The target is a bacterial Uma2 family endonuclease.

Target sequence: MARVETSQALLTAEELWQMPDDGQRYELVKGELWEMTPAAIRHGDIASEVAWQLRTYVKQHGGGKVLIETGFCLECQPDTVRAPDVSFVAAERLSVEDQDSFFPGAPDLAVEVVSPDDTDAQVHDKVLDYLTHGTRLVWVVRPHQRTVTVYRPDGTVRLLRETDTLGGEDVVAGFTCPLAEIFG

Starting minibinder sequence: QEEEEMDAAFRRIFARMSPAELERLKRILARLIHAADEILRELQRSGGGSAESRRRAAETQRLLRILIRAYILLRQEEKRRRRRRRRRRRRRR

The predicted pose of the binder on its target:
Amino acid sequence: MARVETSQALLTAEELWQMPDDGQRYELVKGELWEMTPAAIRHGDIASEVAWQLRTYVKQHGGGKVLIETGFCLECQPDTVRAPDVSFVAAERLSVEDQDSFFPGAPDLAVEVVSPDDTDAQVHDKVLDYLTHGTRLVWVVRPHQRTVTVYRPDGTVRLLRETDTLGGEDVVAGFTCPLAEIFG
Amino acid sequence: QEEEEMDAAFRRIFARMSPAELERLKRILARLIHAADEILRELQRSGGGSAESRRRAAETQRLLRILIRAYILLRQEEKRRRRRRRRRRRRRR
């Protein structure tokens, strides 16, 4: 992820939404535009597997929506918009009327699949953004290490390895998935 | 309980700090969280097989819990101050 250097003032979430589609993905961090790196095959494979496992479960059991690369407005003035690789939003937080916009608030679950260009500091900044704005569960998936780090707002941090089982805890209740199925 | 007492202590501390002090502390906490998380991952890369390695990992985990809680509570204080300034501006109108 790389900051876009411009001479213009800080951008708003509305201005980001209105930007012409140039085929790139962007986030806002306190009004500054950041360009997302296009995904490698391994990143895309793992992100899609996580989304499929979650989506399959939620379709059968209900409780909310599993989303991919959706923009979440975390903070205003200046604006922060993050687009996690995979997310879950509980059903009671979804509006039927305005689904053609960024989501107003943080996801209940945010999933970040780390790419080679991501620095540890960038990943940590995202985790802190989610936790401070109401996300209840954050998964950081590291393809090369074949691990998942699980963060909760109470400050717990757990490292899961390929031999462990990933769980939705109280956020995607009843969801479990052996990590071996994600990393293949 | 100890966590509730710790949270209350953090809130009292942050409430007395200047905006500049809060901003500096926020940056320090973020860096410490990043460093502690990196240490935890390194300890767990070794497999966590020795009693010493497991003890160090548990200590690092406890530190992370404290640092992350402090960061979240600091951000809550920042938001509280923004809401108070907004109410004061509305009253002066």

All structures and outcomes here come from computational prediction rather than measurement, and real binding may differ.

## Step 1: G48D, L64M and I72G

Would G48D, L64M and I72G together be a gain or a loss for predicted binding? A large loss against the template, meaning the best design so far, which here is the starting binder.

Binder position 48 lies in a loop and makes no lasting target contact as glycine or aspartate. On helix 3, Met64 rests against the target's Val157 as Leu64 does. Ile72 lies against the target's Thr132 and Pro153, whereas Gly72 only grazes Thr132, and the binder's Arg69 also loses its hold on the target's Pro153 and Asp154. Glycine removes a hydrophobic side chain and tends to loosen a helix, so I72G is the likeliest cause, although it is not tested alone.

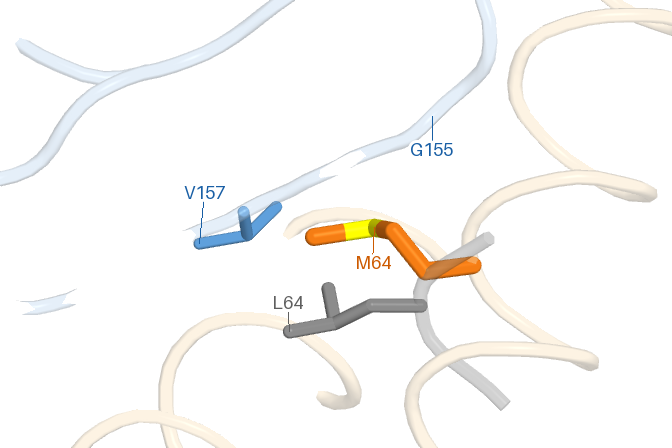
L64M near the target's Gly155 and Val157, with the old side chain in gray, the new one in orange and target residues in blue. The close-ups each come from a single predicted structure, whose polar contacts are dashed; the description keeps to bonds found in a majority of the models.

## Step 2: R41E

Does R41E weaken or strengthen binding in the model? It weakens it, and the template stands.

Arg41, on binder helix 2, leans on the target's Arg142 despite their shared positive charge. Glu41 turns that pairing into a salt bridge, and the binder's Lys79 gains a hydrogen bond to the target's His133. However, the new carboxylate also sits near the target's Asp120. That repulsion, together with the loss of arginine's long contact surface, may outweigh the salt bridge.

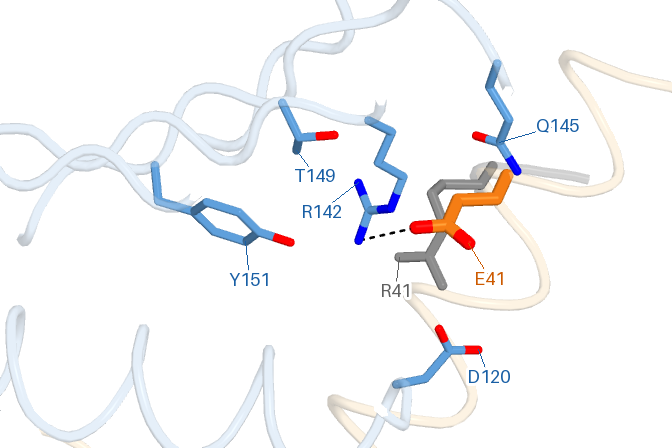
R41E with the target's Asp120, Arg142, Gln145, Thr149 and Tyr151.

## Step 3: R65Y

Suppose you are deciding whether to order the R65Y variant. Is it expected to bind better or worse than the template? Much worse, so it is set aside.

Arg65, on binder helix 3, lies across the target's Gly155 and Thr156 at the start of a strand. With tyrosine there, the model cannot place the binder reliably, leaving no new contacts to interpret. A rigid ring may fit this surface less well than a flexible chain, but that is conjecture.

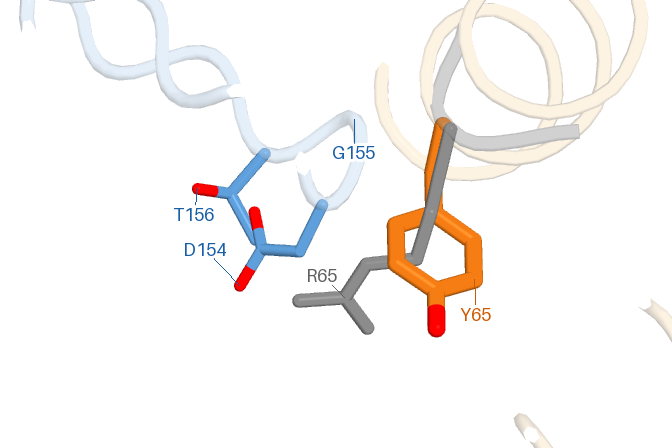
R65Y with the target's Asp154, Gly155 and Thr156.

## Step 4: R69S

Is this binder improved by R69S? It appears not; predicted binding worsens, and the template is unchanged.

From helix 3, the binder's Arg69 hydrogen-bonds to the backbone of the target's Pro153 and rests against Asp154 in the same loop. Ser69 bonds to the backbone of Asp154 instead, but the packing is gone. A hydrogen bond alone seems a poor replacement for a long, positive side chain lying beside an acidic residue.

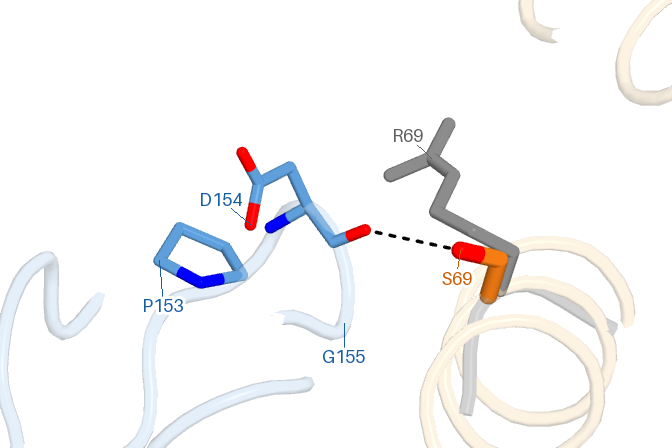
R69S with the target's Pro153, Asp154 and Gly155.

## Step 5: K79I

Would K79I be a gain or a loss for modelled binding? A gain, and this variant becomes the template.

Lys79, further along binder helix 3, hydrogen-bonds to the backbone of the target's Thr132 and touches His133. Ile79 only brushes those residues. Meanwhile the binder's Ile72 picks up the target's Leu131, and its Tyr71 loses touch with Thr132. A small shift that seats Ile72 against more hydrophobic surface could be responsible, but the contacts at position 79 do not themselves explain the gain.

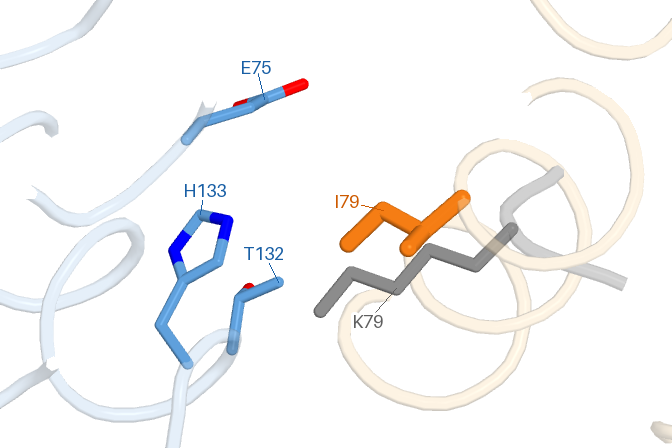
K79I with the target's Glu75, Thr132 and His133.

## Step 6: R41D

Does R41D weaken or strengthen predicted binding? It weakens it greatly, and the K79I template stays.

In this template, the binder's Arg41 forms a salt bridge with the target's Asp120 while lying against Arg142. Asp41 keeps neither contact and puts negative charge near Asp120. The binder's Asp37 also stops packing against the target's Tyr151, and its Gln61 loses a hydrogen bond to the backbone of Val157. As with glutamate, an acid seems ill suited here, and the shorter aspartate does not even form the compensating bridge to Arg142.

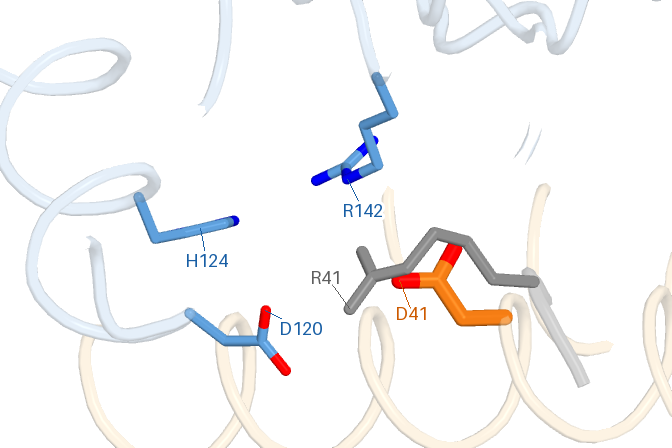
R41D with the target's Asp120, His124 and Arg142.

## Step 7: L40E, L64K and R69Q

If you ordered a variant with L40E, L64K and R69Q, should you expect better or worse binding than the template's? Far worse, and none of the three is kept.

In the template, Leu64 on binder helix 3 sits against the target's Val157, Leu40 on helix 2 lightly touches the same valine, and Arg69 rests on the target's Asp154. The variant has no dependable modelled placement. Charged groups beside a hydrophobic valine are plausibly costly, and losing Arg69 already looks unfavorable from step 4, but the blame cannot be divided among the substitutions.

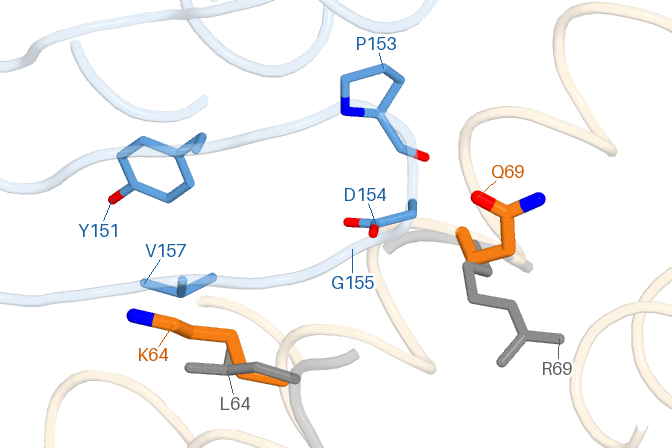
R69Q and L64K, with the variant laid onto the earlier design's pose, beside the target's Tyr151, Pro153, Asp154, Gly155 and Val157.

## Step 8: H34V

Is this binder improved by H34V? The prediction says so, and Val34 joins Ile79 in the new template.

His34, on binder helix 2, meets the target helix at Asp120, Ala121 and His124. Val34 keeps Asp120 and His124 but gives up Ala121, and the binder's Asp37 no longer packs against the target's Tyr151. No added contact accounts for the improvement. Perhaps a compact nonpolar side chain fits more easily than a polar ring that sheds water without gaining a hydrogen bond to the target.

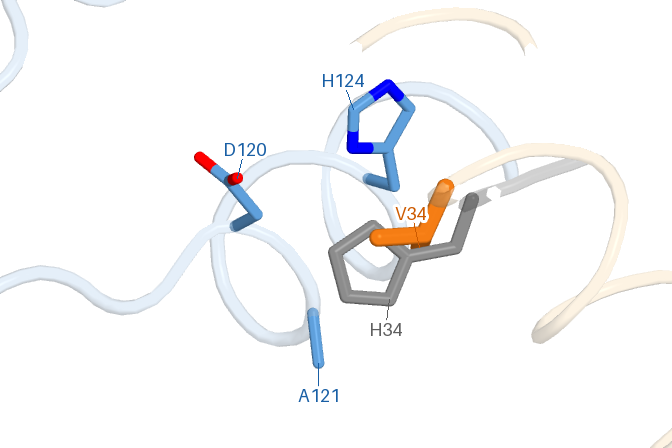
H34V with the target's Asp120, Ala121 and His124.

## Step 9: R41D, R65K and Y71F

Would combining R41D, R65K and Y71F be a gain or a loss for computed binding? A large loss, so the template remains.

The binder's Asp41 gives up arginine's contacts with the target's Asp120 and Arg142, and merely skims Leu159. Lys65 still covers the target's Asp154, Gly155 and Thr156, but lacks the salt bridge that Arg65 makes to Asp154 in this template. Phe71 meets the target's Leu128 as Tyr71 does, and the binder's Arg75 comes near the like-charged target Lys30. R41D alone produces a large loss in step 6 and could explain this one, leaving the two conservative substitutions unresolved.

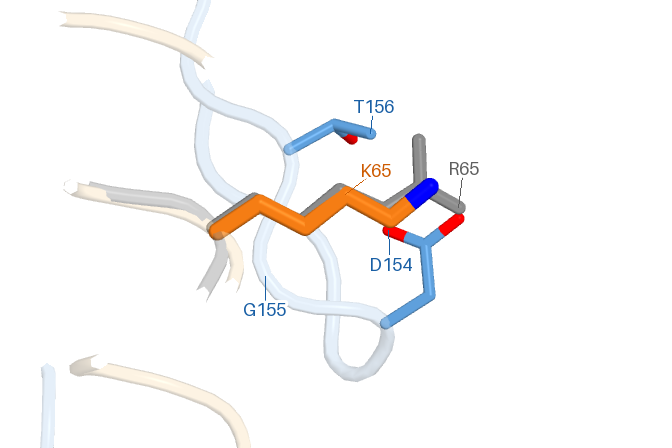
R65K with the target's Asp154, Gly155 and Thr156.

## Step 10: R86L

Does R86L weaken or strengthen binding in the model? Neither; it holds about steady, and the template keeps Arg86.

Near the end of binder helix 3, Arg86 lies against Gln77 in a target loop. Leu86 makes only slight contact with it, while the binder's Arg82 takes up packing there and its Arg75 again nears the target's Lys30. One residue covering for another may be why this edge of the interface tolerates the substitution.

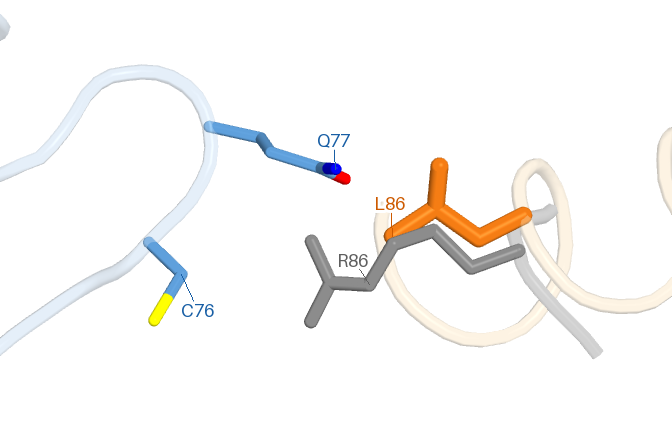
R86L with the target's Cys76 and Gln77.

## Step 11: A30H, D37V and Q76H

You are considering an order for the variant with A30H, D37V and Q76H. Is it predicted to bind better or worse than the template? Better, and all three substitutions are carried forward.

The binder's Ala30 and Gln76 have no persistent target contacts. On helix 2, His30 reaches the target's Ala121, bonding to its backbone, and also hydrogen-bonds to Asp125. On helix 3, His76 bonds to the backbone of the target's Thr132. Val37 stays against the target's His124 but surrenders Asp37's hydrogen bonds to His124 and Tyr151 and its salt bridge with Arg142.

Elsewhere, the binder's Leu40, Arg41 and Ile72 settle against the target's Val157, Leu159 and Thr132 respectively, while Arg65 leaves Asp154. The new hydrogen bonds and packing plausibly outweigh what is lost, but no single substitution can be credited.

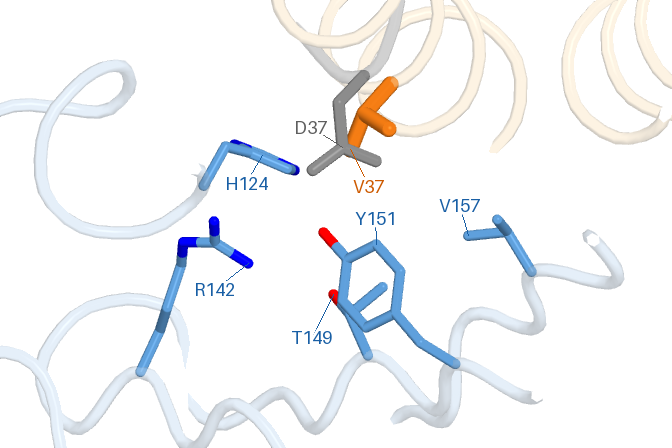
D37V with the target's His124, Arg142, Thr149, Tyr151 and Val157.

## Step 12: E3Q

Is this binder improved by E3Q? It appears not; predicted binding hardly moves, and the substitution is not adopted.

Glu3, on binder helix 1, has no regular contact with the target, and Gln3 only brushes the target's Asp154. Removing a negative charge near an aspartate could help in principle, but this position is probably too peripheral to matter.

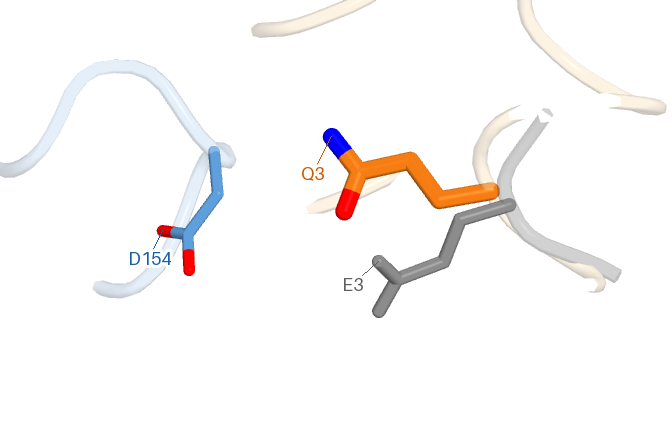
E3Q with the target's Asp154.

## Step 13: E78Q

Would E78Q be a gain or a loss for predicted binding? Neither one, so the template is retained.

Position 78 on binder helix 3 does not consistently engage the target as glutamate or glutamine. The binder's Arg86 gains a hydrogen bond to the backbone of the target's Gln77 without evident benefit, which agrees with the tolerance seen there in step 10.

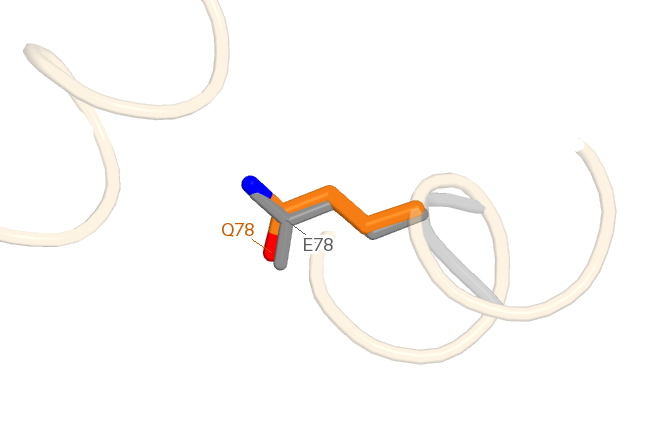
E78Q, with no target residue close enough to be drawn.

## Step 14: K26R, Q44I and L73N

Do K26R, Q44I and L73N together weaken or strengthen modelled binding? Neither; it is about level, and the template stands.

On binder helix 2, Lys26 sits near the positive charge of the target's Lys30, while Arg26 has no stable contact. Gln44 touches the target's Leu159 and Arg161, and Ile44 keeps only Leu159. Position 73 on helix 3 stays clear of the target either way. The binder's Arg69 shifts its backbone hydrogen bond from the target's Pro153 to Asp154. These effects may each be small, or they may cancel.

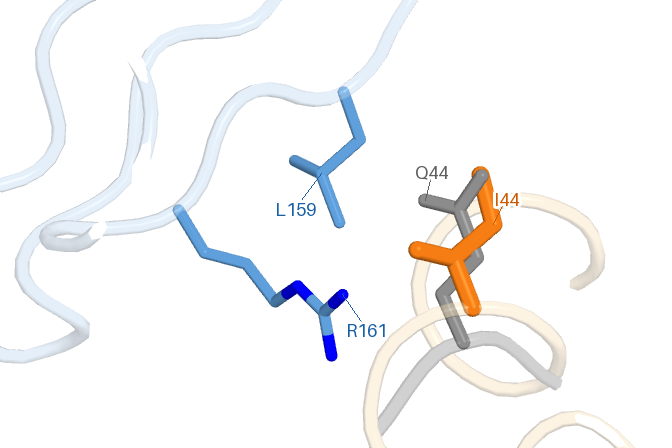
Q44I with the target's Leu159 and Arg161.

## Step 15: R24V

Before ordering the R24V variant, would you expect it to bind better or worse than the template? Neither; the prediction is about the same, and Arg24 stays.

Although it belongs to binder helix 2, position 24 makes no sustained target contact as arginine or valine, which probably explains the indifference.

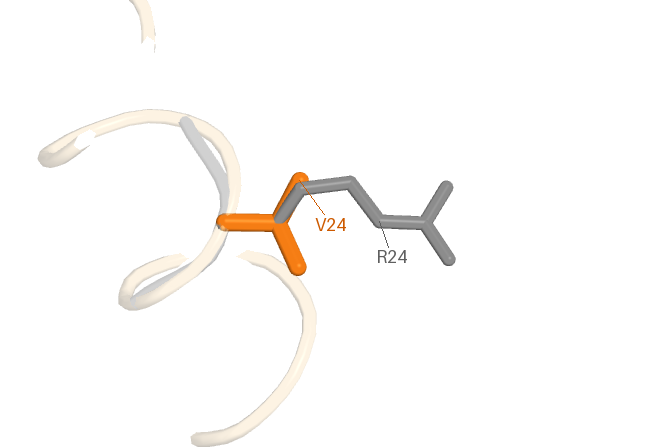
R24V, with no target residue near enough to be shown.

## The resulting design

The best design overall is the template from step 11, carrying A30H, H34V, D37V, Q76H and K79I. It is predicted to bind far better than the starting binder, and its interface is modelled with confidence.

Final sequence: QEEEEMDAAFRRIFARMSPAELERLKRILHRLIVAAVEILRELQRSGGGSAESRRRAAETQRLLRILIRAYILLRHEEIRRRRRRRRRRRRRR

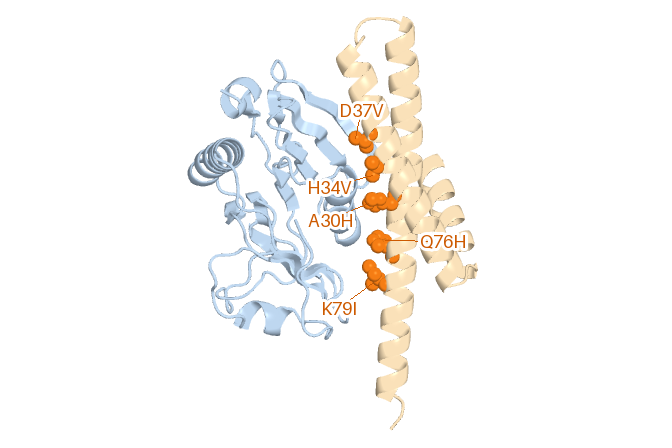
The whole final complex, with the target in pale blue, the binder in pale orange and the side chains that differ from the start as orange spheres.

## What this target wants

The predictions favor a binder whose helices 2 and 3 span the target helix from Asp120 to Thr132 and the loop and strand from Pro153 to Arg161. Hydrophobic side chains suit the middle: the binder's Val34 and Val37 against the target's His124, Ile33 and Tyr71 against Leu128, Leu40 and Leu64 against Val157, and Ile72 against Leu131, Thr132 and Pro153. Isoleucine is also preferred to lysine at binder position 79, though its role seems indirect.

Around that core, the predictions favor arginine at binder positions 41, 65 and 69. Histidines at 30 and 76 supply hydrogen bonds to the target helix, although their support, like that of Val37, comes only from a combined substitution. The binder's Gln61 bonds to the backbone of the target's Val157, and its Arg75 and Arg82 pair with the target's Glu75, but these positions are untested.

The models argue against an acid at binder position 41, tyrosine at 65 and serine at 69. With less certainty, they also disfavor glycine at 72 and charges at 40 and 64. The substitutions tried at binder positions 3, 24, 78 and 86 make little predicted difference.